# An antibody Fv modelled against Synechococcus PurS

## The starting interface

The target is PurS, a subunit of phosphoribosylformylglycinamidine synthase, from an unclassified Synechococcus.

Target sequence: MPRFHARVLVSLRPSVLDPAGEATRAASSRLGVEGVNRLRIGKAVELEIEAADADTARSRVELLSDRLLANPVIENWEMELSEIPANGTGQSA

Starting Fv: VH: EVQLQQSGPELVKPGASVKMSCKASGYIFGSYSLHWVKQKPGQGLEWIGYIDPLDGKIKYNEKFKGKATLTSDKSSSTAYMELSSLASEDSAVYYCARFRKARGFLYWGQGTLVTVSA VL: NIMMTQSPSSLAVSAGEKVTMSCKSSQSLYSSDWKSDSLAWYQQKPGQSPKLLIYWASERYSGVPDRFTGSGSGTDFTLTISSVQAEDLAVYYCHQSLDGWTFGGGTKLEIK

All structures and changes in binding are computed, not measured. Numbering is sequential along each chain. Binder residues are labelled heavy-chain or light-chain, and unlabelled residues belong to the target.

The Fv sits across a largely acidic helical face, from A54 to R67, and the strand from W77 to E83. CDR-H1 follows the strand, CDR-H2 meets D55 and R58, CDR-H3 reaches E62, D66, W77 and E78, and CDR-L1 covers the helix near L63. Each step modifies the best design so far, called the parent.

## The strand edge and the acidic helix

Step 1 makes heavy-chain I28V, and predicted binding comes out about equal to the parent's. Valine rests against E80 as isoleucine does, so the extra carbon appears dispensable. The parent is kept.

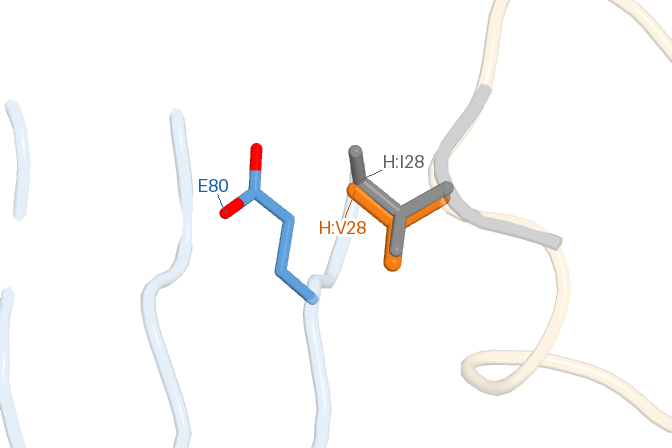
Heavy-chain I28V beside E80, with the old side chain gray, the new one orange and target residues blue. These views use one predicted model apiece and draw its polar contacts as dashes; a bond that most other predictions lack is treated as absent in the text.

Step 2 makes heavy-chain K57N, and the prediction is a large loss of affinity. The CDR-H2 lysine forms salt bridges with D53 and D55, whereas the variant cannot be placed reliably on the target. A short, neutral amide probably leaves this acidic patch without a partner that this parent needs. The substitution is dropped.

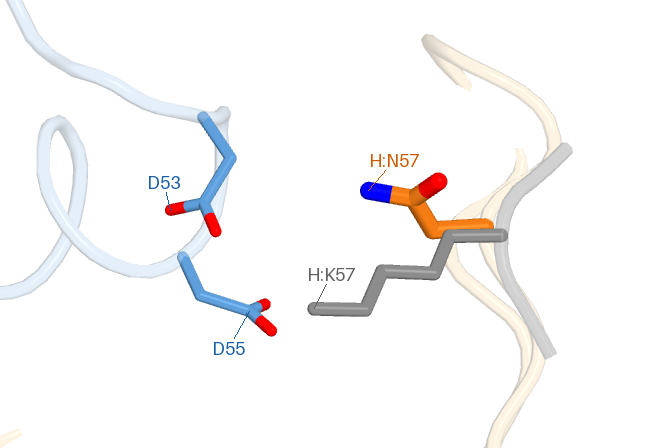
Heavy-chain K57N near D53 and D55, with the variant laid onto the parent's pose.

With heavy-chain R103K and light-chain W34H in step 3, engagement will likely be severely impaired. In the parent, the arginine pairs with D66, while the tryptophan lies over E62, L63 and D66 and hydrogen-bonds to R67 through its backbone. The variant has no dependable binding geometry. Lysine keeps the charge but shortens the reach, and histidine covers less surface, so either could be responsible. Neither is kept.

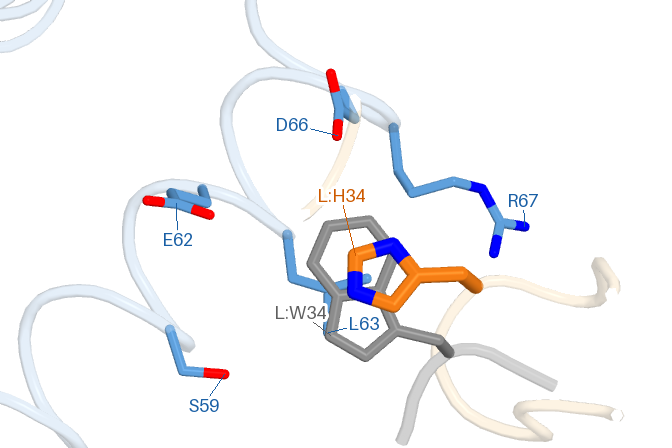
Light-chain W34H with S59, E62, L63, D66 and R67.

Step 4 combines heavy-chain Y50R and R100S, and predicted binding comes out stronger than the parent's. At heavy-chain position 50, a hydrogen bond to D55 becomes a salt bridge, though the arginine also approaches the positive R58, and heavy-chain K57 releases D55. In CDR-H3, serine gives up the old arginine's W77 contacts and E78 salt bridge, and hydrogen-bonds to E62. Better charge pairing at D55 may outweigh those losses, but the contributions are not separated. This design becomes the parent.

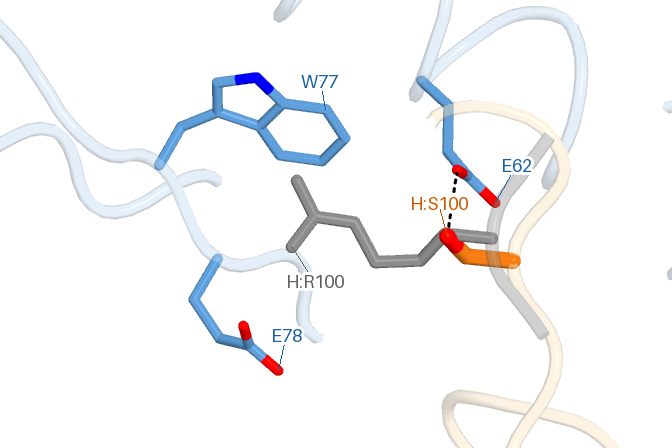
Heavy-chain R100S with E62, W77 and E78.

## Loop contacts along the helix and strand

For heavy-chain I28F and A102D in step 5, the prediction is a large loss of affinity. Phenylalanine touches M79 as well as E80. Aspartate stays against W77 but loses alanine's backbone hydrogen bond to E62 and places negative charge near E62 and D66. Heavy-chain S31 and Y32 also lose some strand contacts. Repulsion is a plausible cause, although the bulky ring may disturb CDR-H1 too. Both are discarded.

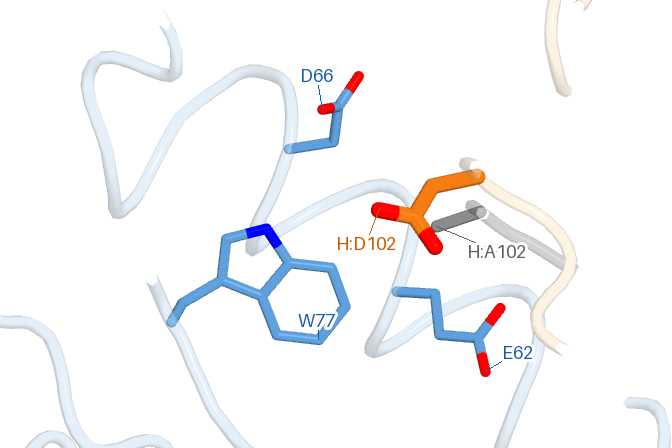
Heavy-chain A102D with E62, D66 and W77.

If the parent takes on heavy-chain Y32P and light-chain S36P in step 6, engagement will likely be greatly impaired. The tyrosine lies against E78 and M79 and hydrogen-bonds to the M79 backbone, while the serine only grazes R67. No reliable complex emerges for the variant. Proline constrains the backbone and cannot donate a hydrogen bond, so it could distort either loop. The parent stands.

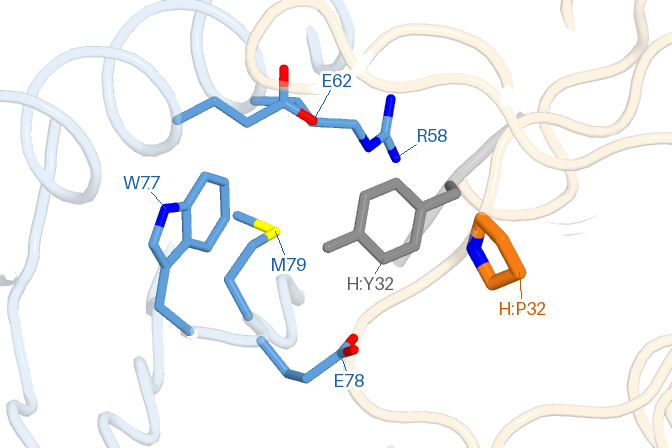
Heavy-chain Y32P with R58, E62, W77, E78 and M79.

Step 7 makes heavy-chain R50Y and S100H, and predicted binding comes out far weaker than the parent's. The D55 salt bridge reverts to a hydrogen bond, and histidine leans on W77 where serine had bonded to E62. Each position gives up a seemingly useful polar interaction, and neither substitution is retained.

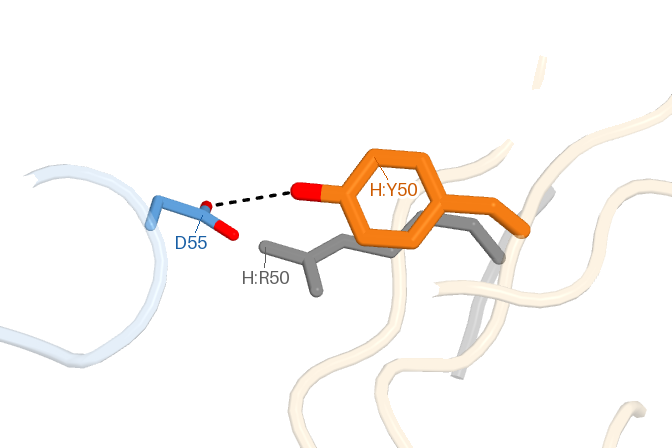
Heavy-chain R50Y beside D55.

Step 8 makes light-chain S36P alone, and the prediction is a large loss of affinity. Serine and proline both merely brush R67, so the contacts do not explain it, and an effect on CDR-L1 shape is possible. This substitution could by itself account for step 6, leaving the cost of heavy-chain Y32P unknown. It is not kept.

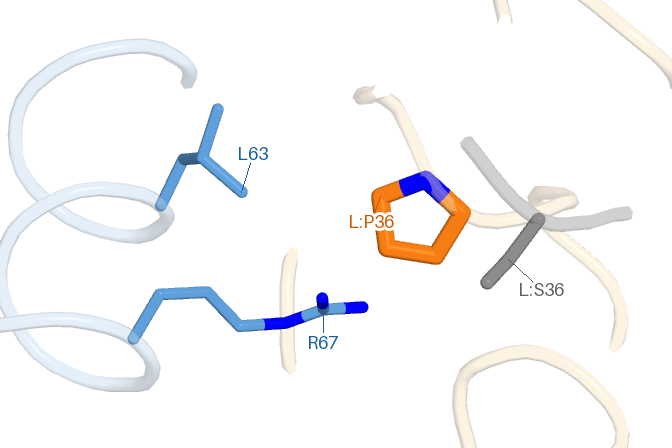
Light-chain S36P near L63 and R67.

With heavy-chain G30Q and Y32H in step 9, engagement will likely be preserved. Glutamine keeps glycine's hydrogen bond to R58, which uses the binder's backbone and so needs no particular side chain. Histidine retains the bond to the M79 backbone and trades tyrosine's packing for a hydrogen bond to E78. With no clear advantage, the parent remains.

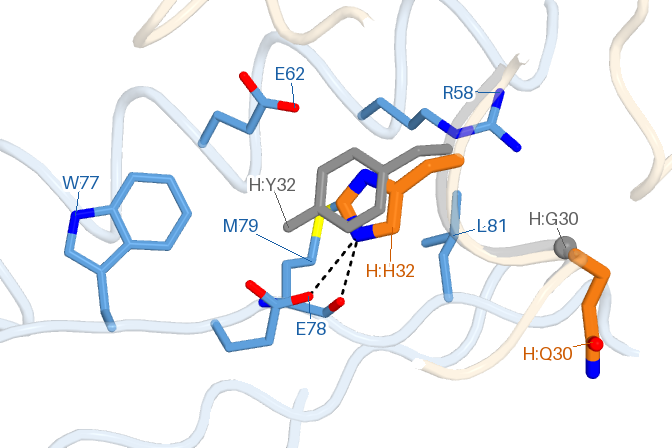
Heavy-chain Y32H and G30Q with R58, E62, W77, E78, M79 and L81.

Step 10 makes heavy-chain Y32R and D52M, and predicted binding comes out much weaker than the parent's. Arginine contacts W77 and pairs with E78 but loses the bond to the M79 backbone. Methionine removes a like-charge approach to D55, yet reduces the R58 salt bridge to simple contact. Heavy-chain G30, S31 and L54 lose interactions with R58, L81 and F4, respectively. New contacts elsewhere, including a salt bridge from light-chain D33 to R60, apparently cannot make up for this loosening. Both are dropped.

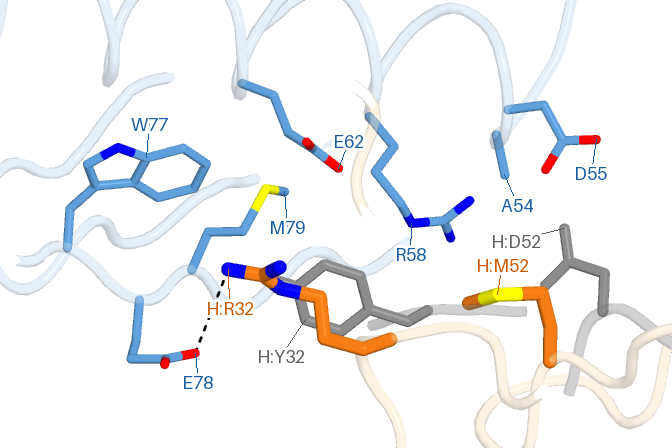
Heavy-chain Y32R and D52M with A54, D55, R58, E62, W77, E78 and M79.

## The helix face from D55 to E62

For heavy-chain K101Y in step 11, the prediction is a gain of affinity. Lysine touches S59 and bonds to E62 through its backbone, but forms no salt bridge. Tyrosine keeps that bond and spreads across D55, R58, S59 and E62, while heavy-chain Y32 gains a hydrogen bond to E78. Despite the acidic surroundings, broad coverage seems more useful here than an unpaired charge. The variant becomes the parent.

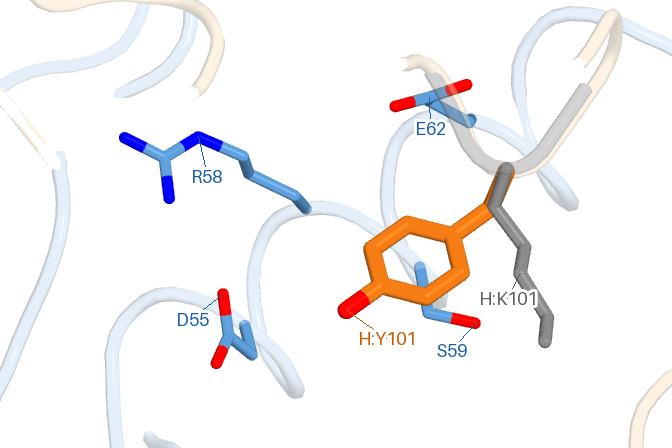
Heavy-chain K101Y with D55, R58, S59 and E62.

If heavy-chain R50Y and S100N are introduced in step 12, engagement will likely be strongly impaired. Tyrosine makes no lasting target contact in place of arginine's D55 salt bridge, and asparagine, like serine in this parent, only skims E62. Heavy-chain K59 also loses its salt bridge to D55, although heavy-chain Y101 gains a hydrogen bond there and heavy-chain K57 pairs with D53. Together with step 7, this points to the value of heavy-chain R50, but both steps also replace the serine. The parent is retained.

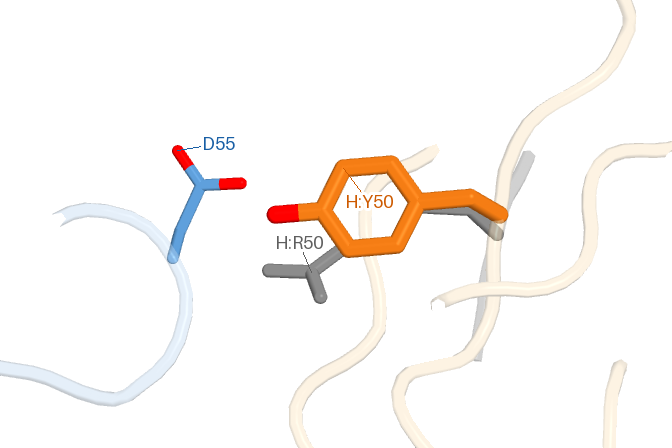
Heavy-chain R50Y next to D55.

Step 13 makes heavy-chain Y101H and L106V, and predicted binding comes out about equal to the parent's. Histidine covers R58, S59 and E62, keeps the backbone bond and hydrogen-bonds to D55, suggesting that either ring can serve. Neither leucine nor valine holds a target contact. CDR-H2 gains contacts with A54, while the salt bridge from heavy-chain K59 to D55 lapses. The pair is not carried forward.

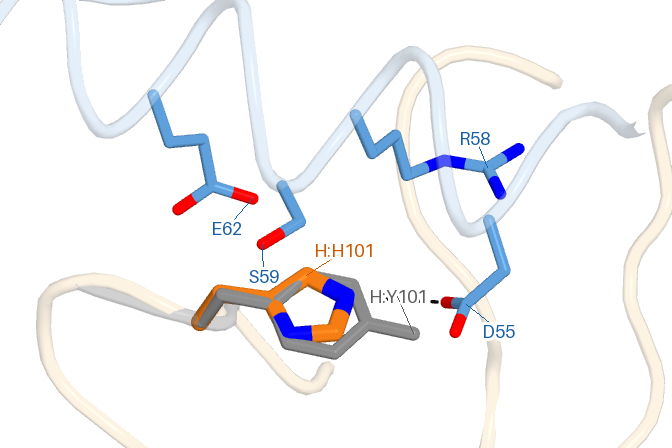
Heavy-chain Y101H with D55, R58, S59 and E62.

## The CDR-L1 and CDR-H1 flanks

For light-chain W34Y in step 14, the prediction is a loss of affinity. Tyrosine keeps the interactions with S59, L63 and R67 and adds a bond to the S59 backbone, but no longer covers E62. Other loops gain contacts with E62 and R67, while heavy-chain L54 leaves S82. Tryptophan's larger ring appears to be worth more than the added hydrogen bonds, and it stays.

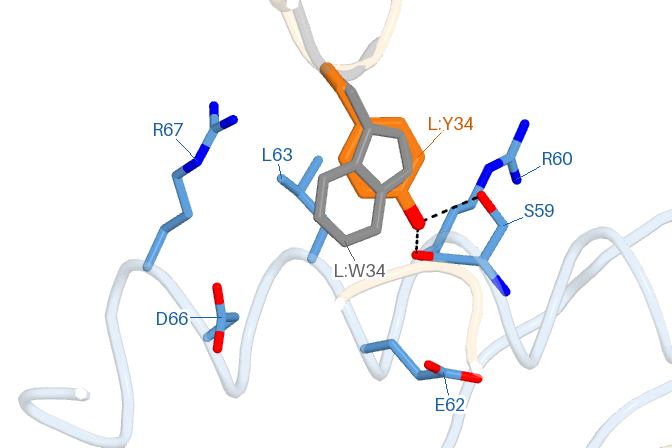
Light-chain W34Y with S59, R60, E62, L63, D66 and R67.

With heavy-chain I28V and S33T in step 15, engagement will likely be enhanced. Valine again preserves the E80 contact. Serine lightly touches R58, and threonine brushes D55 as well. Valine's neutrality in step 1 points toward the threonine, but that was a different parent, and such faint contacts do not explain the gain. Both are kept.

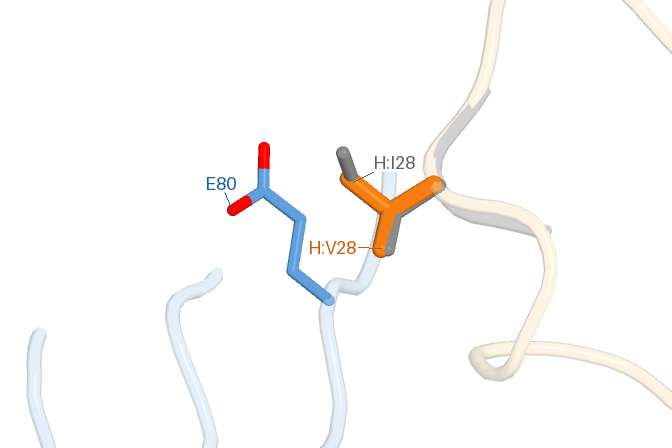
Heavy-chain I28V beside E80.

## The resulting complex

The best design is that of step 15, carrying heavy-chain I28V, S33T, Y50R, R100S and K101Y with an unchanged light chain. It is predicted to bind far better than the starting Fv, with a confidently modelled interface.

Final Fv: VH: EVQLQQSGPELVKPGASVKMSCKASGYVFGSYTLHWVKQKPGQGLEWIGRIDPLDGKIKYNEKFKGKATLTSDKSSSTAYMELSSLASEDSAVYYCARFSYARGFLYWGQGTLVTVSA VL: NIMMTQSPSSLAVSAGEKVTMSCKSSQSLYSSDWKSDSLAWYQQKPGQSPKLLIYWASERYSGVPDRFTGSGSGTDFTLTISSVQAEDLAVYYCHQSLDGWTFGGGTKLEIK

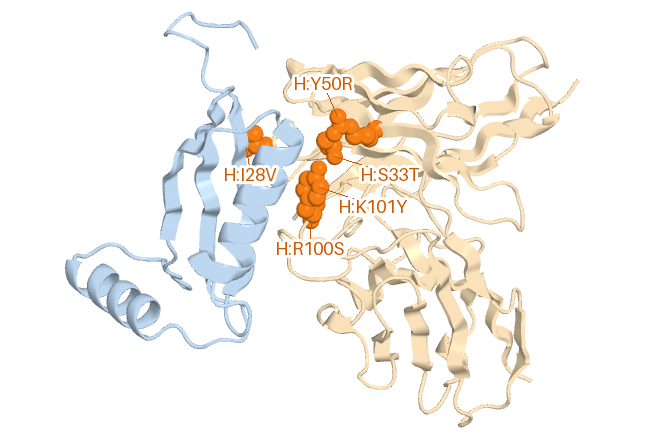
The final complex, with the target pale blue, the binder pale orange and side chains that differ from the start as orange spheres.

## What the target wants from a binder

The predictions favor charges with direct partners. Heavy-chain R50 and K59 meet D55, heavy-chain R98 meets E78, heavy-chain R103 meets D66, and heavy-chain D52 answers the positive R58. Over the helix they favor rings, namely tyrosine or histidine at heavy-chain position 101 and tryptophan at light-chain position 34.

Along the strand, they favor tyrosine or histidine at heavy-chain position 32 bonding to the M79 backbone, with heavy-chain S31 bonding to the L81 backbone and the nonpolar heavy-chain L54 against F4 and L81. Valine suffices at heavy-chain position 28. Small side chains at heavy-chain positions 33, 100 and 102 accompany the best result, though none is tested alone.

The predictions disfavor proline at light-chain position 36, tyrosine at light-chain position 34 and, in the starting design, asparagine at heavy-chain position 57. Paired substitutions also caution against adding an acid near E62 and D66, or giving up the salt bridges to D55 and R58.